Side-chain swaps in a minibinder against prephenate dehydrogenase

The binder covered a mostly helical surface on prephenate dehydrogenase from Alteromonadaceae, where stretches near the two ends of the target sequence formed a nonpolar patch bordered by amides and charged side chains.

Target sequence: MLNILENIRQNLALAYEKAQECDQILDQLQQNGQGKFSAIFTDGFVTQATRFKPYVEEIAQDFYPYTQLSEAQQQQIEPQVLAAIVVKLEKVFSTQAKFQQSVSEAE

Starting binder, 78 residues: MSDIIKRLKKLLKRKLKDFEKKVKKKGGKNSKVREVYRKISSKFNSKGFDEFDEEDLIEIMLMLKIALNEIEEEEEEE

A model of the two together, with the target as the first chain:
């Protein structure tokens, strides 16, 4: 269980790093009057934003309560809850990769 | 719900196929990639994919993302 929580933390850090990279590109596109800006995800998130960072922050908020539990309480976390966090992370990673590929091809 | 575990299994199967292809092409140049490959292989030596519990699926999925990212970053630097 502790390894899984640490692995989630590592994946969140990676998602945040990629969100900063993607959001910088989105800022440049908006400054240049390029692209259409609507919510990045239409379902699966409470957040609606035109940038990636708010979505990563939502996942971090989903994850944070589990980091505050004692070791005994962490052993009782339902796996489905952690799986939901991982699925959200995968959605963000997949879309970040598609975005970065689309930007690279437009160059 | 139990539906989320089914989604995780489907996602993991796809990522394992992608990882296997990339490891064959790039080999074990990256120590992090080799460590993840060894851990995944060890789990398959002890039990089949359908015998993995939910924690196994979650752990493998998370480790696999880090390894795939390392491979992709190396491809960009070539």
């Amino acid at each position: 269980m502790l390894n899984i929580l640490e692995n989630i933390r590592q994946n969140l850090a990676l998602a945040y790093e990629k969100a900063q990279e993607c959001d910088q590109i989105l800022d440049q596109l908006q400054q240049n009057g390029q692209g259409k800006f609507s919510a990045i995800f239409t379902d699966g998130f409470v957040t609606q934003a035109t940038r990636f960072k708010p979505y990563v922050e939502e996942i971090a908020q989903d994850f944070y309560p589990y980091t505050q539990l004692s070791e005994a309480q962490q052993q009782q976390i339902e796996p489905q809850v952690l799986a939901a966090i991982v699925v959200k992370l995968e959605k963000v990673f997949s879309t970040q990769a598609k975005f970065q590929q689309s930007v690279s091809e437009a160059e | 719900m139990s539906d989320i575990i089914k989604r995780l299994k489907k996602l993991l199967k796809r990522k394992l196929k992608d990882f296997e292809k990339k490891v064959k092409k790039k080999g074990g140049k990256n120590s992090k990639v080799r460590e993840v490959y060894r851990k995944i292989s060890s789990k398959f030596n002890s039990k089949g994919f359908d015998e993995f519990d939910e924690e196994d699926l979650i752990e493998i999925m998370l480790m696999l993302k880090i390894a795939l990212n390392e491979i992709e970053e190396e491809e960009e630097e070539e």

All structures and binding effects here were computed, and none was measured. Each round modified the incumbent, meaning the best design so far. Swapped residues always belong to the binder, which met the target through its first and third helices.

1. Met63Lys changed a third-helix residue that only grazed the target's Asn7. The swap was expected to leave affinity about where it was. The lysine rested more fully against Asn7, but the closer contact brought no clear benefit, suggesting that this peripheral site could tolerate a charge. The starting design remained the incumbent.

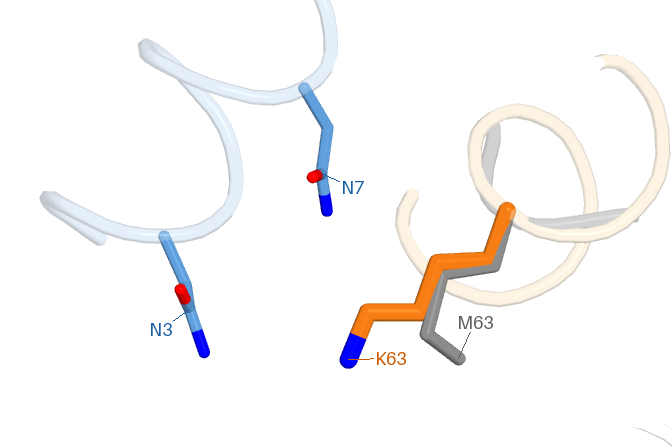
Met63Lys beside target Asn3 and Asn7, with the old side chain in gray, the new one in orange and the target's residues in blue. These views use one predicted model apiece and draw its polar contacts as dashes; the text goes by what most predictions agree on, which may be fewer bonds.

2. Glu59Tyr replaced a third-helix glutamate that brushed target Asn3, Ile4 and Asn7. When it was modeled, the complex was greatly destabilized. No reliable pose emerged, so the tyrosine's contacts were unknown. The ring may have been too bulky for the space, even though the glutamate had made little contact there.

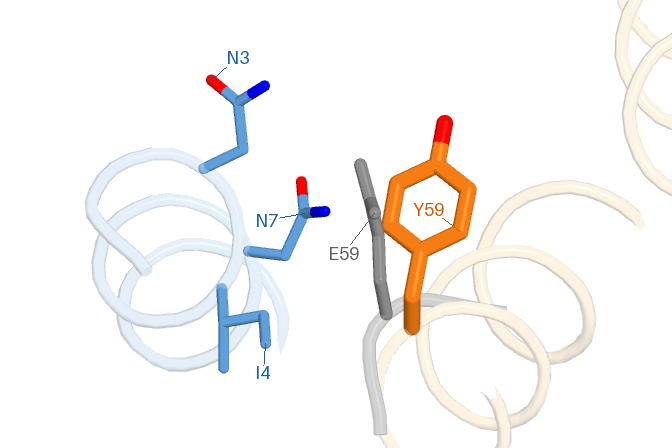
Glu59Tyr with target Asn3, Ile4 and Asn7.

3. Next came Leu8Phe, in the first helix, where the leucine lay against target Ala83. Predicted call: reduced binding. The phenylalanine reached target Val86 and Val87 instead, while binder Ile4, Ile58 and Met61 lost contact with target Ala84, Leu82 and Val86, respectively. The larger ring probably made room for itself at its neighbors' expense.

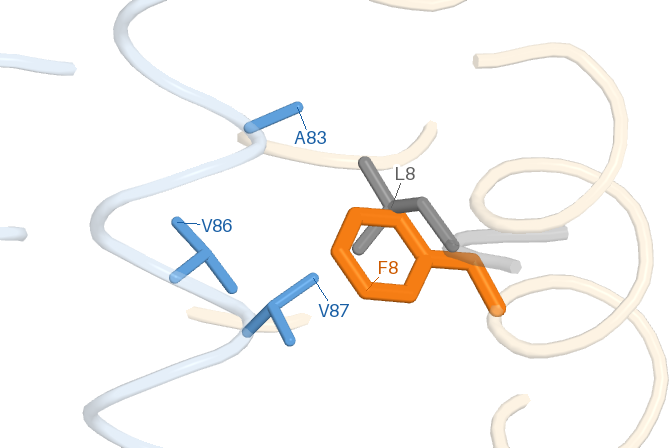
Leu8Phe near target Ala83, Val86 and Val87.

4. Leu62Trp altered a third-helix leucine nestled among target Asn7, Ile8, Asn11 and Val86, with a backbone hydrogen bond to Asn11. The prediction flagged it as probably far looser than the incumbent. The variant could not be placed with confidence. A site enclosed by both target stretches likely had no room for an indole.

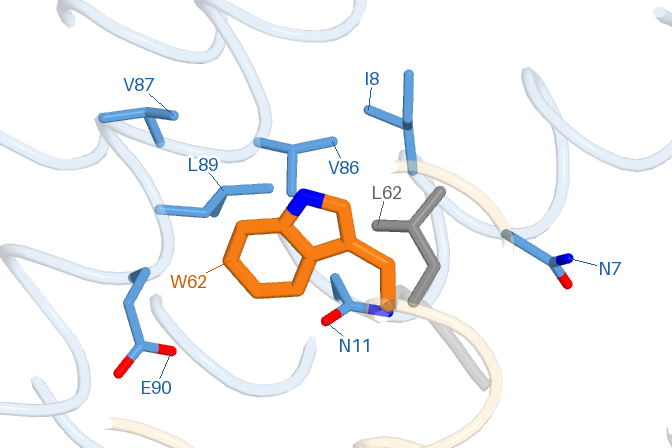
Leu62Trp laid onto the earlier design's pose, among target residues including Asn7, Ile8, Asn11 and Val86.

5. Met1Arg changed the binder's first residue, which sat in a loop and lightly touched target Gln80. This swap was expected to lower affinity. The arginine made fuller contact with Gln80, so the contacts did not explain the decline.

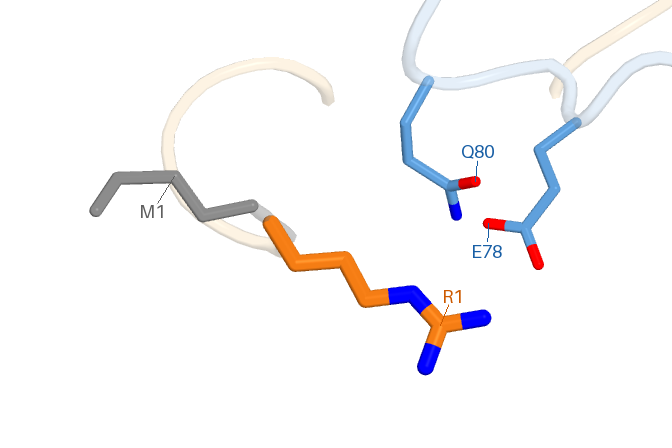
Met1Arg with target Glu78 and Gln80.

6. Leu62Thr put a smaller, more polar residue in place of the leucine between target Asn7, Ile8, Asn11 and Val86. In the model, the complex was severely destabilized. There was no dependable pose to inspect. Threonine probably underfilled the site, and its branching near the backbone suits helices poorly. Together with the tryptophan result, this suggested a narrow size preference.

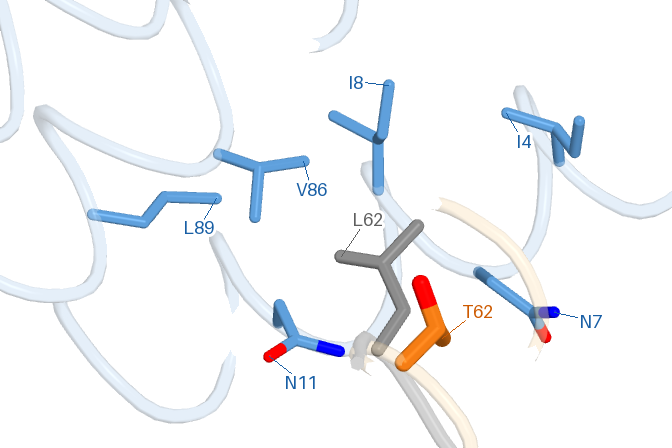
Leu62Thr overlaid on the earlier design's pose, with target residues including Asn7, Ile8, Asn11 and Val86.

7. Leu8Met/Met63Ala changed both the leucine on target Ala83 and the methionine skimming target Asn7. The predicted call was weaker binding. Met8 kept Ala83 and added target Val86, Ala63 had no lasting contact, and binder Leu11 came off target Glu90. Disturbed first-helix packing was a plausible cause, as in round 3, but neither swap was tested alone.

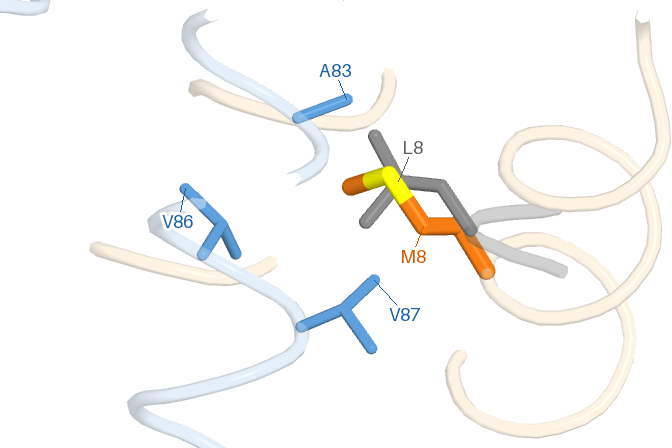
Leu8Met beside target Ala83, Val86 and Val87.

8. Met1Ser/Lys10Arg/Glu54Leu replaced a methionine grazing target Gln80, a lysine with no steady target partner and a third-helix glutamate against target Pro79. The prediction flagged the trio as probably tighter, and it became the incumbent. Ser1 and Arg10 engaged the target no more than their predecessors, whereas Leu54 covered Pro79, Gln80 and Ala83. Binder Ile58 gained target Val86 and binder Glu59 settled onto target Ile4, while the binder's own Ile4 lost target Ala84. Trading a carboxylate for a hydrocarbon on this largely nonpolar patch was the likeliest explanation, though no variant isolated it.

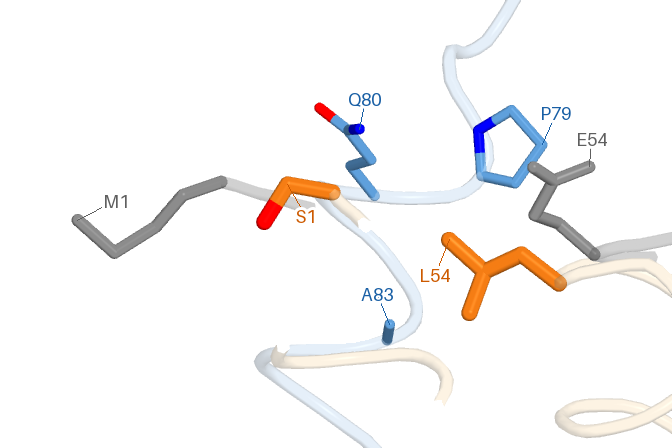
Glu54Leu and Met1Ser with target Pro79, Gln80 and Ala83.

9. Ile66Lys put a charge where a third-helix isoleucine leaned on target Gln10. It was expected to lower affinity sharply. The lysine hydrogen-bonded to Gln10 and the first helix picked up contacts, but the packing just gained by binder Ile58 and Glu59 disappeared, as did the backbone hydrogen bond from Leu62 to target Asn11. A new polar bond, which must compete with water, apparently could not pay for a poorly seated helix.

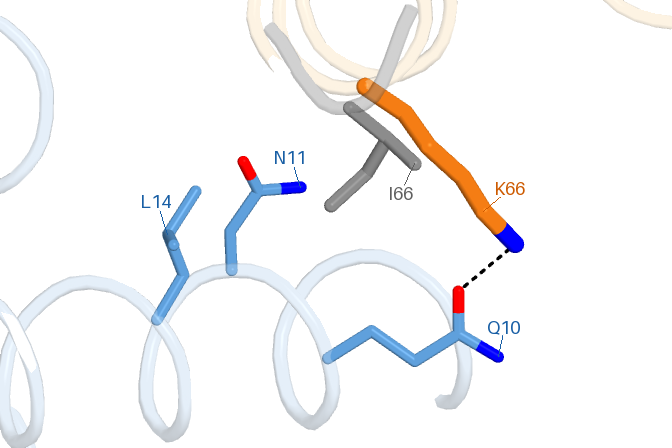
Ile66Lys near target Gln10, Asn11 and Leu14.

10. Glu51Asn removed a charge from a loop position with no persistent target contact. When it was modeled, the complex was stabilized, and the swap was carried forward. Asn51 made no steady contact either, and binder Asn69 lost its hydrogen bond to target Lys18, so the contacts did not account for the gain. An effect on loop shape or overall charge was possible.

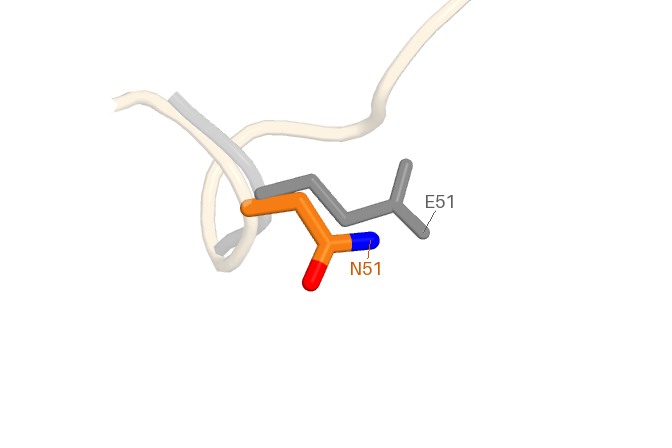
Glu51Asn, with no target residue close enough to be drawn.

11. This round looked at Arg7Lys/Glu73Lys. The first-helix arginine sat near the like charge of target Lys91, and the third-helix glutamate had no regular partner on the target. Predicted call: enhanced binding, so both swaps joined the incumbent. Lys7 remained near Lys91 but also lay against target Val87, while Lys73 made no steady contact. Either the added packing or a longer-range effect of the charge reversal could have helped.

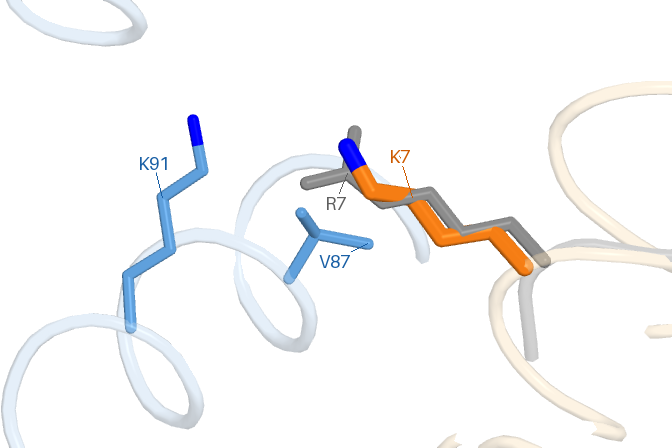
Arg7Lys with target Val87 and Lys91.

12. Ile4Leu/Lys65Leu/Ile66Lys involved both contact helices. Binder Ile4 had grazed target Ala83 and Val87, Lys65 had lain across target Asn11, Leu14 and Phe93, and Ile66 had rested on target Asn7 and Gln10. The prediction flagged the set as probably looser than the incumbent. Leu4 met target Gln80 and Ala83, Leu65 shifted to Leu89, Glu90 and Phe93, and Lys66 hydrogen-bonded to Gln10 and touched Leu14. Binder Lys73 and Glu76 formed salt bridges with target Glu17 and Lys18, but binder Leu11, Ile58 and Met61 all lost packing. Those central losses may have outweighed the gains at the edge.

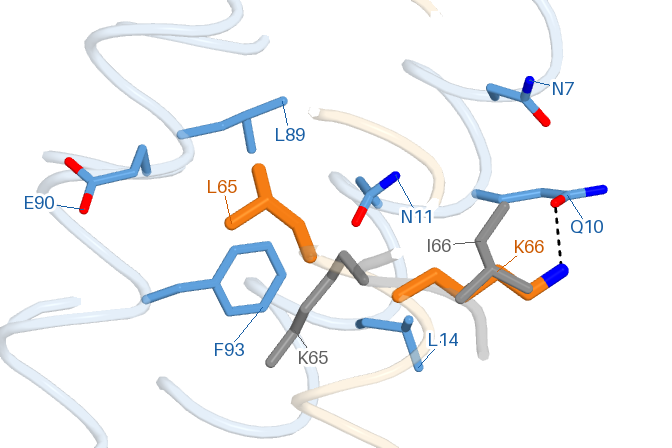
Lys65Leu and Ile66Lys among target residues including Gln10, Leu14, Leu89, Glu90 and Phe93.

13. Leu11Ile/Glu55Met/Leu62Met changed the leucine on target Glu90, the glutamate on target Ile4 and the leucine enclosed by target Asn7, Ile8, Asn11 and Val86. The combination was expected to lower affinity. Ile11 and Met62 preserved the old contacts, including the backbone hydrogen bond. Met55 moved to target Met1, Pro79 and Leu82, and binder Ile58 lost target Ile4 and Pro79. Met55 may have competed with Ile58 for that surface, although the swaps' effects could not be separated.

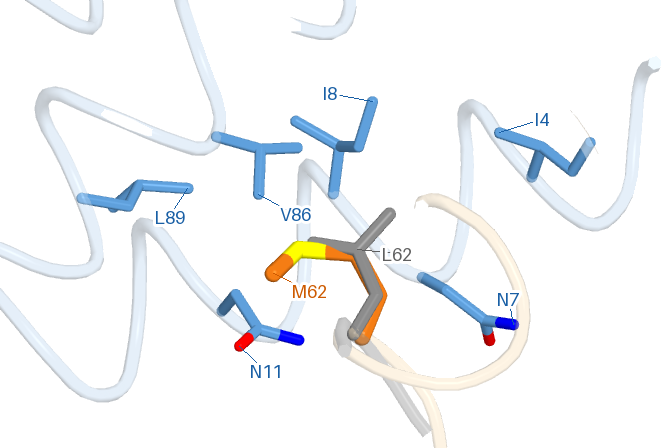
Leu62Met with target residues including Asn7, Ile8, Asn11 and Val86.

14. Ile66Lys was tried alone on the updated incumbent, whose isoleucine touched target Asn7 and Gln10. The modeled complex was strongly destabilized. This time the lysine hardly reached Gln10, and despite added packing by binder Leu8 and Glu55, Leu62 again lost its backbone hydrogen bond to target Asn11. The repeat suggested that isoleucine helped seat this part of the helix.

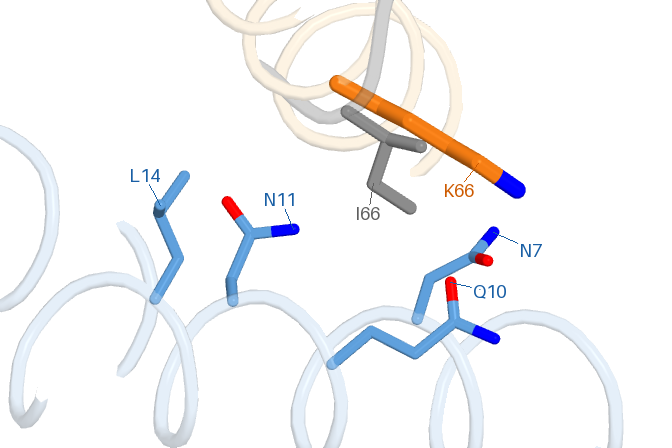
Ile66Lys beside target Asn7, Gln10, Asn11 and Leu14.

15. Next was Ile58Leu/Ile66His/Glu72Tyr. Ile58 had spanned target Ile4, Pro79, Leu82, Ala83 and Val86, Ile66 had contacted Asn7 and Gln10, and Glu72 had formed a salt bridge with Lys18. Predicted call: greatly reduced binding. Leu58 lost Pro79, His66 hydrogen-bonded to target Gln10 and Asn11, Tyr72 found no stable partner, and binder Lys65 left target Leu14. The lost packing and salt bridge probably exceeded what the new hydrogen bonds offered, but no single swap could be blamed.

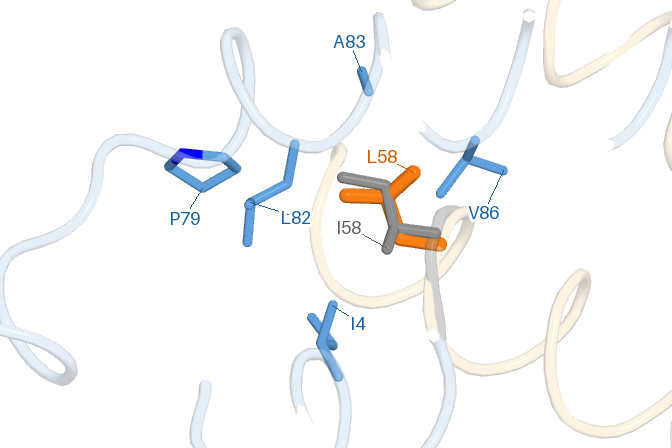
Ile58Leu among target Ile4, Pro79, Leu82, Ala83 and Val86.

16. Met63Lys/Lys65Leu replaced the methionine brushing target Asn7 and the lysine stretched over target Asn11, Leu14 and Phe93. The prediction flagged the pair as probably looser than the incumbent. Leu65 again moved to target Leu89, Glu90 and Phe93. Among other shifts, binder Lys73 paired with target Glu17, while binder Glu72 lost its salt bridge and Leu54 lost target Ala83. Since Met63Lys had been about neutral in the starting design, Lys65Leu was the likelier cause, perhaps because leucine lacked lysine's reach.

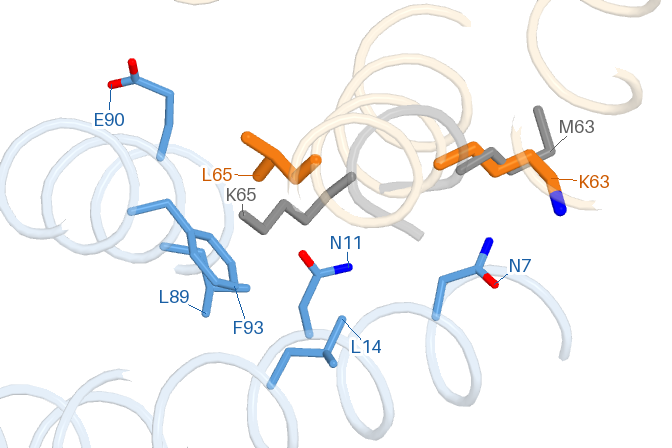
Lys65Leu and Met63Lys with target residues including Asn7, Asn11, Leu14 and Phe93.

The best design overall was the incumbent from round 11, carrying Met1Ser/Arg7Lys/Lys10Arg/Glu51Asn/Glu54Leu/Glu73Lys. It was predicted to bind far better than the starting design, with a confidently modeled interface.

Final binder: SSDIIKKLKRLLKRKLKDFEKKVKKKGGKNSKVREVYRKISSKFNSKGFDNFDLEDLIEIMLMLKIALNEIEKEEEEE

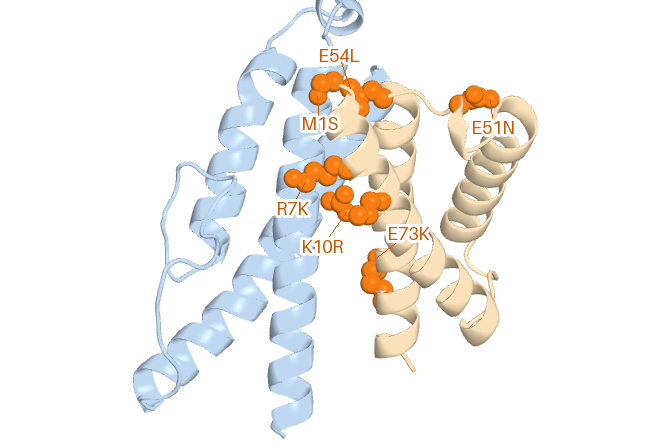
The whole final complex, with the target in pale blue, the binder in pale orange and the side chains that differ from the start as orange spheres.

For this target, the predictions favored a third helix with well-fitted aliphatic side chains: Leu54 over target Pro79 and Ala83, Ile58 and Leu62 bridging the two target stretches, and Ile66 against Asn7 and Gln10. Position 62 appeared to need a medium-sized nonpolar residue, while position 65 did best with a long lysine lying across target Leu14 and Phe93. The binder's Lys7, Leu8, Leu11 and Met61 supplied supporting packing, and its Lys15 and Glu72 formed salt bridges with target Glu90 and Lys18. Every accepted round also removed a binder glutamate, hinting at a preference for less negative charge, though only Glu51Asn was isolated.

The predictions disfavored aromatic bulk at binder positions 8, 59 and 62, threonine at 62, arginine at 1, lysine at 66 and probably leucine at 65. Extra hydrogen bonds or salt bridges at the edge did not improve predicted binding when they came with lost packing in the center.